# Substitutions in a nanobody directed at a Micromonosporaceae excisionase family protein

Target, an excisionase family DNA binding protein from Micromonosporaceae: MWTEERIRALGAVTTVATAASIFAISRSTAYELVQLNEFPVPVLRFGSRYRVPVAAIIAALHMAPAADSEEPHRTT

Starting binder, a 115-residue nanobody (VHH): EVQLVESGGGLVQAGESLRLSCAASGSRLALIIVGWYRQPPGKQREGVAAIIGDGSPNYAESVKGRFAISKANAKNTVYLQMNSLRPEDTAVYYCKVYLQNRDYWGQGTQVTVSS

Predicted structure:
């Protein structure tokens, strides 16, 4: 189970495979989305490898509804 | 650009069920971070249900056990099954998709529950 603490522990960037696990999608689907430029967050290329910014993953996860009914960080 | 169209709203009696649909344009798998929101009359828009990928859904406490979010990725569509509807569920219901630093919203579908 991915918690925000475990995600932040990945460092500044992670792999597409790890990001796929966080977003609960298969590795094959994740690489297909990268090729289509439709992965949920930006993907960076370093040489021949892809990297996913961990901060972008955290930001995307914060857009999901919380268990409480208010979203104080969603205004403006 | 992602375009979202909600459907399935209407007028129902308390205790009845409705299923809302939100169809996204295209055949792409862009519906990874997706949820349903509602805006009751005279109130702020509030989160109702969300799902990330094929993971476990999240629900607002007021709808747990009554509402269920699901997806059909092959149809690029997300659903909200609303059971045991109550008058306080009356609202305009919106779907939202988060993709690459942008929120995409549908125009909404009205749900009215009479007692």
């Amino acid at each position: 189970m991915w918690t925000e603490e475990r995600i932040r522990a990945l460092g500044a960037v992670t792999t597409v495979a790890t990001a796929a696990s966080i977003f609960a999608i298969s590795r094959s689907t994740a690489y297909e989305l990268v090729q289509l430029n439709e992965f949920p967050v930006p993907v960076l290329r370093f040489g021949s490898r892809y990297r996913v910014p961990v901060a972008a993953i955290i930001a995307a996860l914060h857009m999901a509804p919380a268990a409480d009914s208010e979203e104080p960080h969603r205004t403006t | 650009e992602v375009q979202l169209v909600e459907s399935g709203g209407g007028l129902v009696q308390a205790g009845e069920s409705l299923r809302l649909s939100c169809a996204a344009s295209g055949s792409r798998l862009a519906l990874i971070i997706v949820g349903w929101y509602r805006q009751p009359p005279g109130k702020q828009r509030e989160g109702v249900a969300a799902i990330i990928g094929d993971g476990s859904p999240n629900y607002a406490e007021s709808v747990k056990g009554r509402f269920a979010i699901s997806k059909a990725n092959a149809k690029n569509t997300v659903y909200l099954q609303m059971n045991s509807l109550r008058p306080e569920d009356t609202a305009v219901y919106y779907c939202k998709v988060y993709l690459q630093n942008r929120d995409y919203w549908g125009q909404g579908t009205q749900v009215t529950v009479s007692s």

The site on the target is largely hydrophobic. Helices supply Phe23, Leu33, Ala60 and Leu61, while loops supply Ala24 and Ile25, the stretch from Asn37 to Val41, and the stretch beginning at Met63. The nanobody meets this surface with its three complementarity-determining regions (CDRs) and framework residue Tyr37. Residues are numbered sequentially along each chain, not by an antibody scheme.

All structures and binding outcomes here come from computation, and none has been measured. Each design is made from the working design, the best one so far, which is initially the starting nanobody.

## Gln100Asn

Binder Gln100, in CDR3, hydrogen-bonds to the backbone of target Asn37 and Phe39, and its own backbone bonds to that of Pro40. Gln100Asn is a predicted loss for binding. The variant has no reliable bound model and is dropped. Asparagine keeps the amide but is one methylene shorter, so it may fail to reach the target backbone.

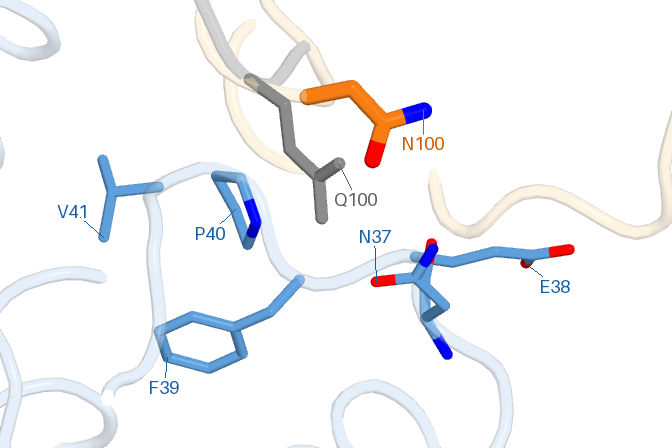
Gln100Asn beside target Asn37, Phe39 and Pro40, with the old side chain in gray, the new one in orange and target residues in blue. Dashes in these pictures mark polar contacts in a single prediction; a bond that most other predictions lack is treated as absent in the text.

## Leu29Phe/Asp54Glu

Binder Leu29, in CDR1, rests against target Leu33, and Asp54, in CDR2, shares a backbone hydrogen bond with target Ala24. Versus the working design, Leu29Phe/Asp54Glu is predicted to bind about equally well. Both new residues keep the contacts of the old ones, plausibly because one remains hydrophobic and the other acidic. The working design is unchanged.

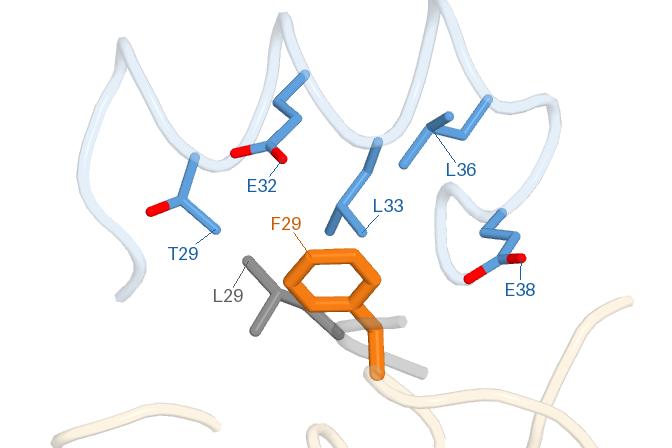
Leu29Phe near target Glu32, Leu33, Leu36 and Glu38.

## Asp54Lys

This substitution reverses the charge of the binder residue whose backbone pairs with target Ala24. The Asp54Lys variant is expected to bind the target worse. It cannot be placed with confidence and is set aside. Lysine could in principle make the same backbone bond, so the side chain may matter through its charge or its influence on loop shape.

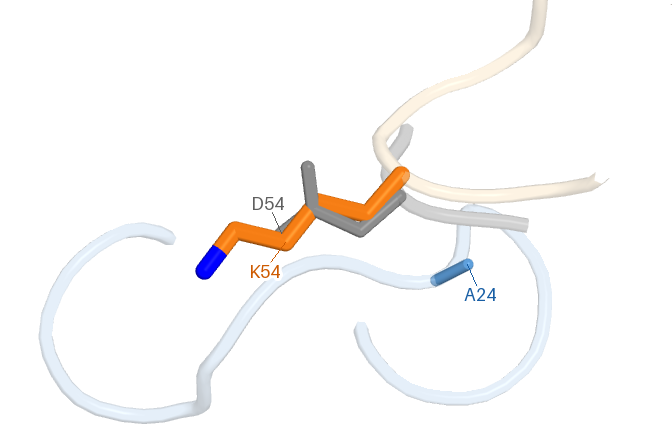
Asp54Lys next to target Ala24.

## Tyr98Gly/Gln100Asn

In CDR3, Tyr98 lies against target Ala60 and Met63, while Gln100 bonds to the target backbone at Asn37, Phe39 and Pro40. Tyr98Gly/Gln100Asn makes for a worse predicted binder. No dependable complex emerges, and the pair is discarded. Removing the ring may cost packing, but Gln100Asn is unfavorable alone, so the effect of the glycine is unresolved.

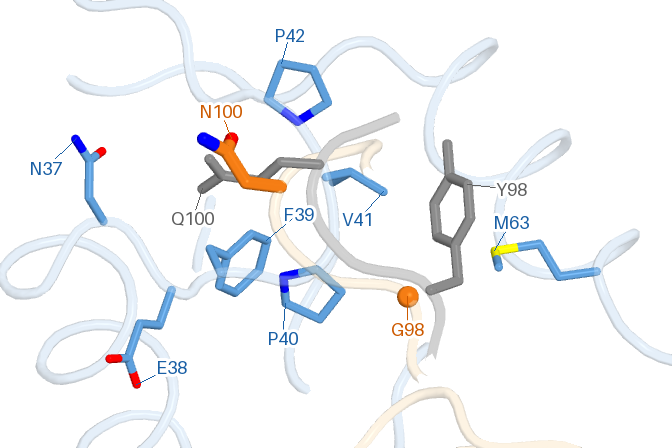
Tyr98Gly/Gln100Asn with target Asn37 through Pro42 and Met63.

## Leu29Val/Asp54Ile

Two beta-branched residues replace binder Leu29, which contacts target Leu33, and Asp54, the backbone partner of target Ala24. Leu29Val/Asp54Ile is a computed loss for binding. Its bound arrangement is uncertain, and it is not kept. Shorter reach at position 29, loss of the acid at 54, or both could be responsible.

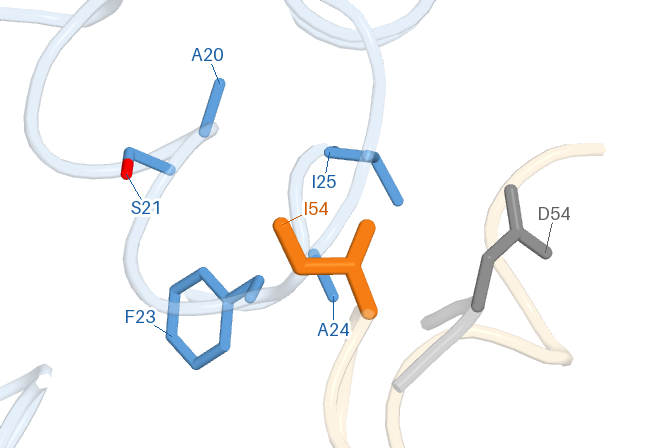
Asp54Ile, overlaid on the earlier design's pose, near target Phe23, Ala24 and Ile25.

## Ile33Val

Binder Ile33, in CDR1, sits against target Phe23 and Pro40. Versus the working design, Ile33Val is predicted to bind worse. The model gives no trustworthy placement, and isoleucine stays. Valine is only one carbon smaller, which suggests that this hydrophobic patch needs to be closely filled.

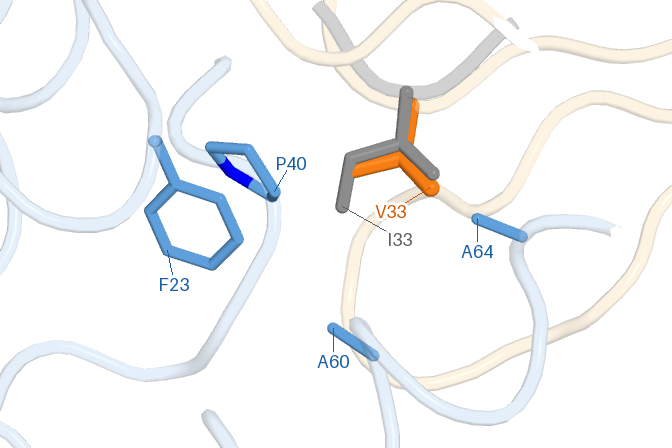
Ile33Val among target Phe23, Pro40, Ala60 and Ala64.

## Asp54Ala

Alanine removes the carboxylate from binder Asp54, whose main chain bonds to target Ala24. The Asp54Ala variant is expected to bind the target less well. It lacks a well-defined pose and is dropped. Since a small neutral residue is disfavored along with lysine, while glutamate is tolerated, the acid itself appears useful, although the contacts do not show why.

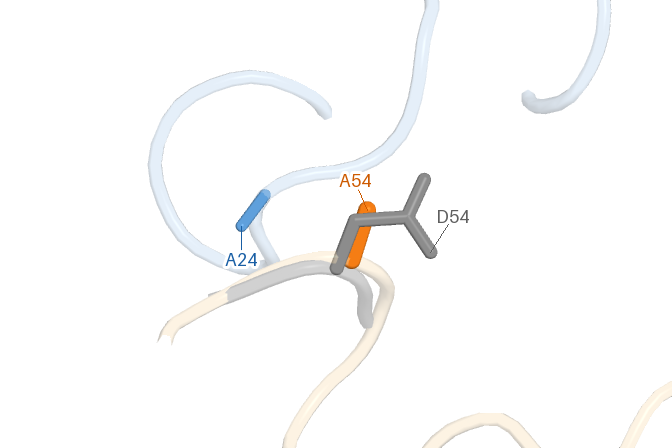
Asp54Ala next to target Ala24.

## Ile33Asp

Here an acid replaces the binder isoleucine that contacts target Phe23 and Pro40. Against the target, Ile33Asp makes for a far worse binder in the prediction. No credible complex forms, and the substitution is rejected. Aspartate probably fills the patch poorly, as valine may, and adds the cost of stripping water from a charge among nonpolar groups.

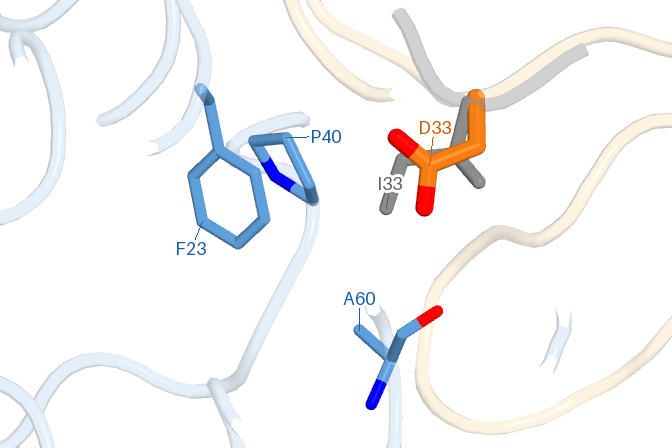
Ile33Asp, overlaid on the earlier design's pose, with target Phe23, Pro40 and Ala60.

## Ile52Trp/Lys96Arg

Binder Ile52, in CDR2, leans on target Phe23, and Lys96, in CDR3, donates a hydrogen bond to the backbone of target Met63. Ile52Trp/Lys96Arg is a modelled loss for binding. Its contacts cannot be assigned reliably, and neither change is kept. Both new side chains are larger and may crowd the interface, but their effects cannot be separated.

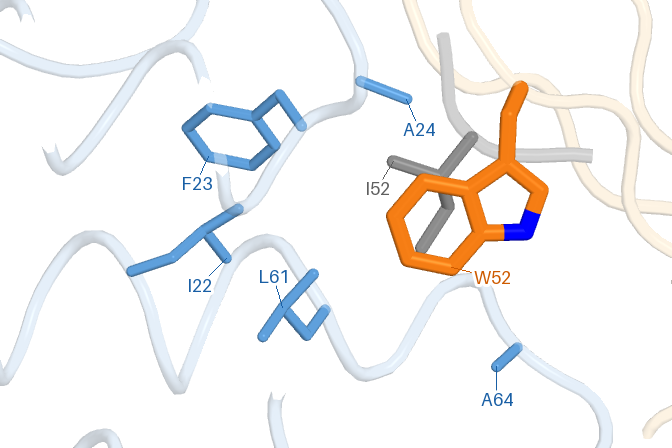
Ile52Trp near target Phe23, Leu61 and Ala64.

## Ile52Phe

This design changes only binder Ile52, putting an aromatic ring at its contact with target Phe23. Versus the working design, Ile52Phe is predicted to bind far worse. The variant finds no convincing pose and is discarded. Hydrophobicity alone seems insufficient here, and a rigid ring may not fit the space that suits isoleucine.

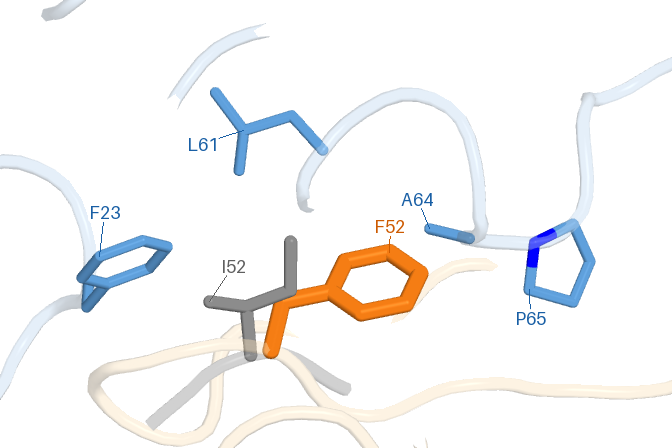
Ile52Phe, overlaid on the earlier design's pose, with target Phe23, Leu61, Ala64 and Pro65.

## Lys96Tyr

Tyrosine replaces the binder lysine that bonds to the backbone of target Met63. The Lys96Tyr variant is expected to bind the target much worse. Its position on the target is unresolved, and lysine is retained. A slender, flexible side chain can bring its amine to a backbone carbonyl in a way that a stiff phenol probably cannot copy.

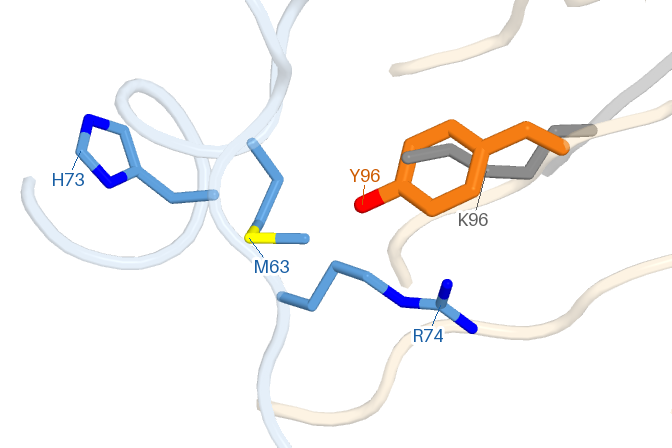
Lys96Tyr with target Met63, His73 and Arg74.

## Asn58Lys

Binder Asn58, in CDR2, only grazes target Pro65. Asn58Lys makes for a better predicted binder. The lysine makes similarly faint contact, now with target Ala67, so the contacts do not explain the gain. Attraction to the acidic residues that follow Ala67 in the target is one possibility. This variant becomes the working design.

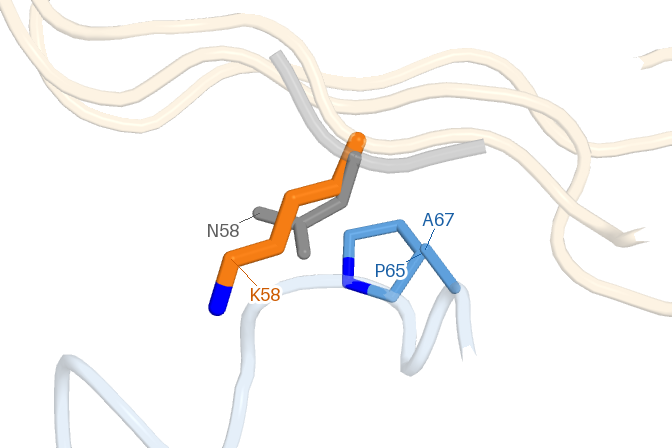
Asn58Lys near target Pro65 and Ala67.

## Asp54Trp

With Lys58 in place, tryptophan replaces binder Asp54, which still pairs with the backbone of target Ala24. Asp54Trp is a large predicted loss for binding. No reliable complex results, and aspartate stays. The outcome fits a preference for an acid at this position, with the bulky indole perhaps adding a steric penalty.

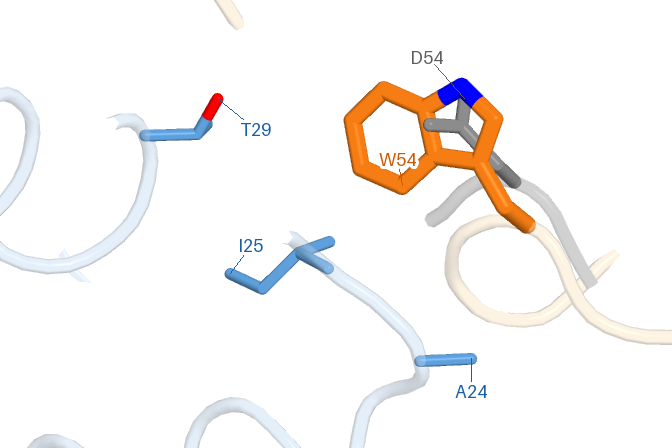
Asp54Trp beside target Ala24, Ile25 and Thr29.

## Gly53Tyr

In the working design, CDR2 residue Gly53 lightly brushes target Phe23, Ala24 and Ile25. Versus that design, Gly53Tyr is computed to bind far worse. The variant has no secure placement and is rejected. Glycine probably lets the loop approach the target closely or adopt a conformation that tyrosine disfavors, so light contact need not mean spare room.

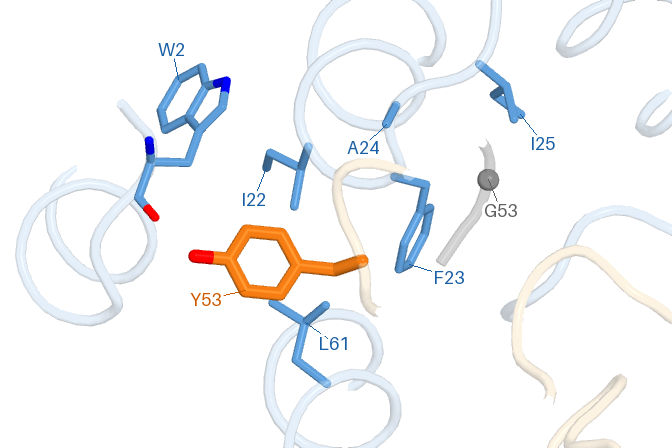
Gly53Tyr, overlaid on the earlier design's pose, near target Phe23, Ala24, Ile25 and Leu61.

## Arg28Thr

Binder Arg28, in CDR1, makes marginal contact with target Glu38. The Arg28Thr variant is expected to bind the target about equally well. Threonine hydrogen-bonds to Glu38 through both backbone and side chain, but these bonds may merely replace bonds to water or offset the lost positive charge. The working design keeps arginine.

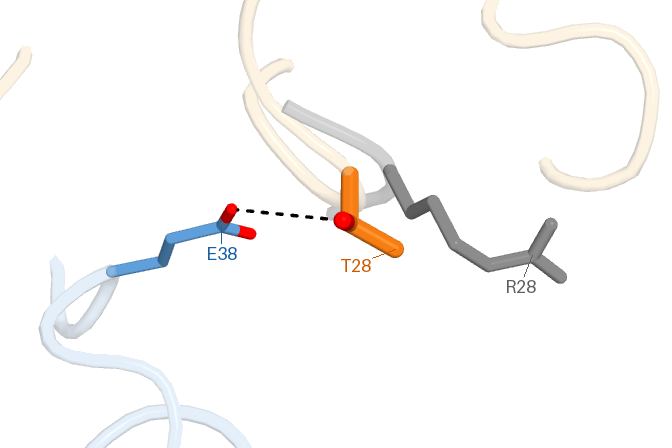
Arg28Thr next to target Glu38.

## Ala50Gly

Binder Ala50, in CDR2, rests against target Pro65. Against the target, Ala50Gly makes for a far better binder in the model. Glycine has little contact with Pro65, but CDR1 gains elsewhere: the Leu29 backbone bonds to target Glu38, Ala30 meets target Leu33, and Ile33 reaches target Ala60. Removing the methyl group may let the whole nanobody settle more favorably. Ala50Gly joins Asn58Lys in the working design.

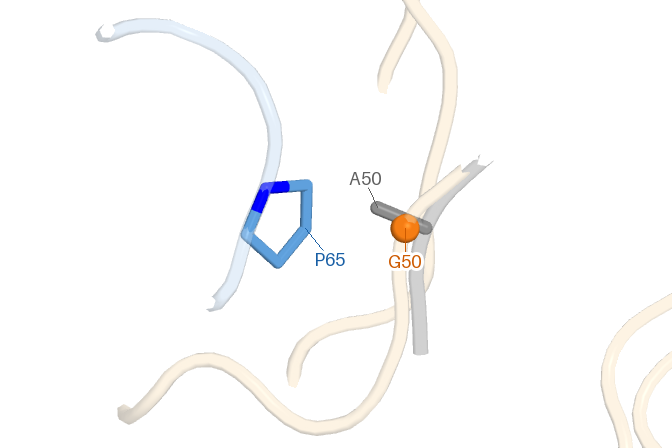
Ala50Gly next to target Pro65.

## Tyr98Ile

The ring of binder Tyr98 spans target Ala60 and Met63. Tyr98Ile is a predicted loss for binding. Isoleucine keeps only the Met63 contact. Binder Gln100 and Asn101 gain backbone bonds to target Phe39 and Pro40, respectively, and Asn101 meets target Val41. However, binder Ile33 loses its packing with target Met63, Ile52 with target Leu61, and Leu99 with target Pro40. The lost hydrophobic contact apparently outweighs the new bonds, and tyrosine is retained.

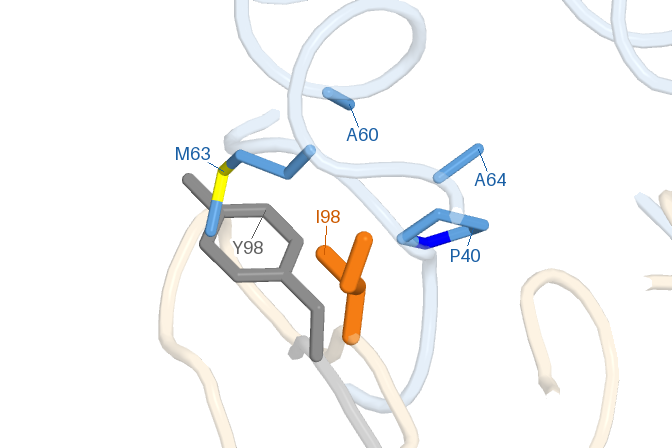
Tyr98Ile among target Pro40, Ala60, Met63 and Ala64.

## Leu29Gly/Asn101Gly

Binder Leu29 now bonds through its backbone to target Glu38, while Asn101, in CDR3, scarcely reaches target Pro42. Versus the working design, Leu29Gly/Asn101Gly is predicted to bind better. Gly29 only skims target Leu33 and Glu38, and Gly101 has no persistent target contact. Binder Ser27 gains packing against Glu38 as Leu99 loses it, and binder Ala30 leaves target Leu33. The contacts offer no clear explanation. The glycines may relieve loop strain, but neither can be credited alone, and both are carried forward.

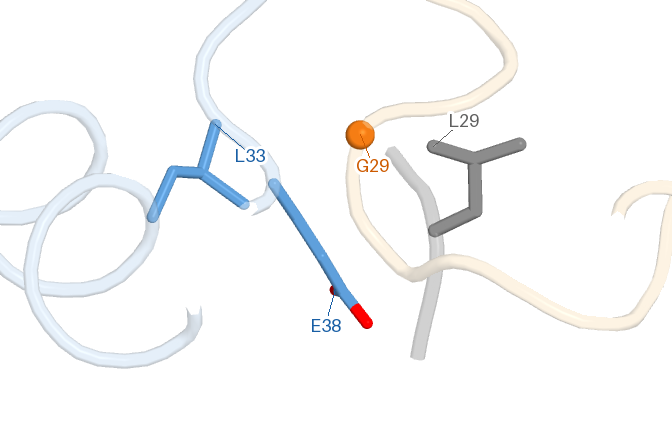
Leu29Gly near target Leu33 and Glu38.

## The combined design: Leu29Gly/Ala50Gly/Asn58Lys/Asn101Gly

The best design overall has this sequence: EVQLVESGGGLVQAGESLRLSCAASGSRGALIIVGWYRQPPGKQREGVAGIIGDGSPKYAESVKGRFAISKANAKNTVYLQMNSLRPEDTAVYYCKVYLQGRDYWGQGTQVTVSS

It is predicted to bind far better than the starting nanobody, and its interface is modelled with confidence. In this complex, binder Arg28 forms a salt bridge with target Glu32 and a backbone bond to Glu38. Binder Lys58 lies against target Ala66, and framework Tyr37 against target Pro65.

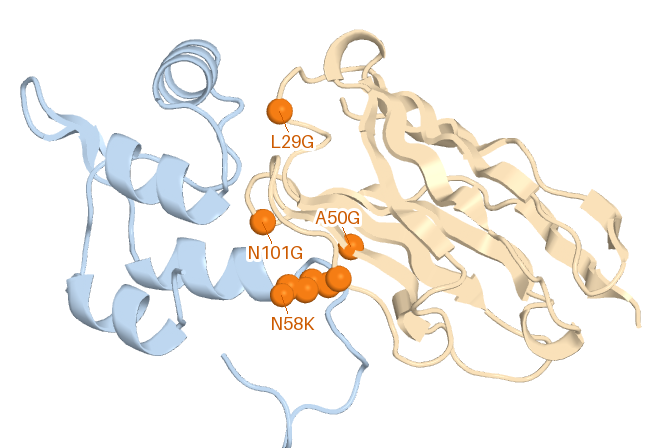
The whole final complex, with the target in pale blue, the binder in pale orange and the side chains that differ from the start as orange spheres.

## What the target favors in a binder

The predictions favor a closely fitted hydrophobic center. Binder Ile32, Ile33, Ile52, Tyr98 and Leu99 together cover target Phe23, Ile25, Pro40, Ala60, Leu61, Met63 and Ala64. Among the residues tried, isoleucine is preferred at binder positions 33 and 52 and tyrosine at 98, while 32 and 99 are untested.

Around this center, the favored designs hydrogen-bond to the target backbone through a flexible lysine at binder position 96, the long amide of glutamine at 100, and the main chain of an acidic residue at 54. They have glycine at 50 and 53 and lysine at 58, with a further predicted gain from glycines at 29 and 101 as a pair.

The predictions argue against shortening or charging Ile33, shortening Gln100, removing the ring at 98 or the acid at 54, and placing aromatic bulk at 52, 53, 54 or 96. Extra hydrogen bonds do not by themselves improve modelled binding. The computed gains come from preserving the central contacts while adjusting, and mostly trimming, the side chains around them.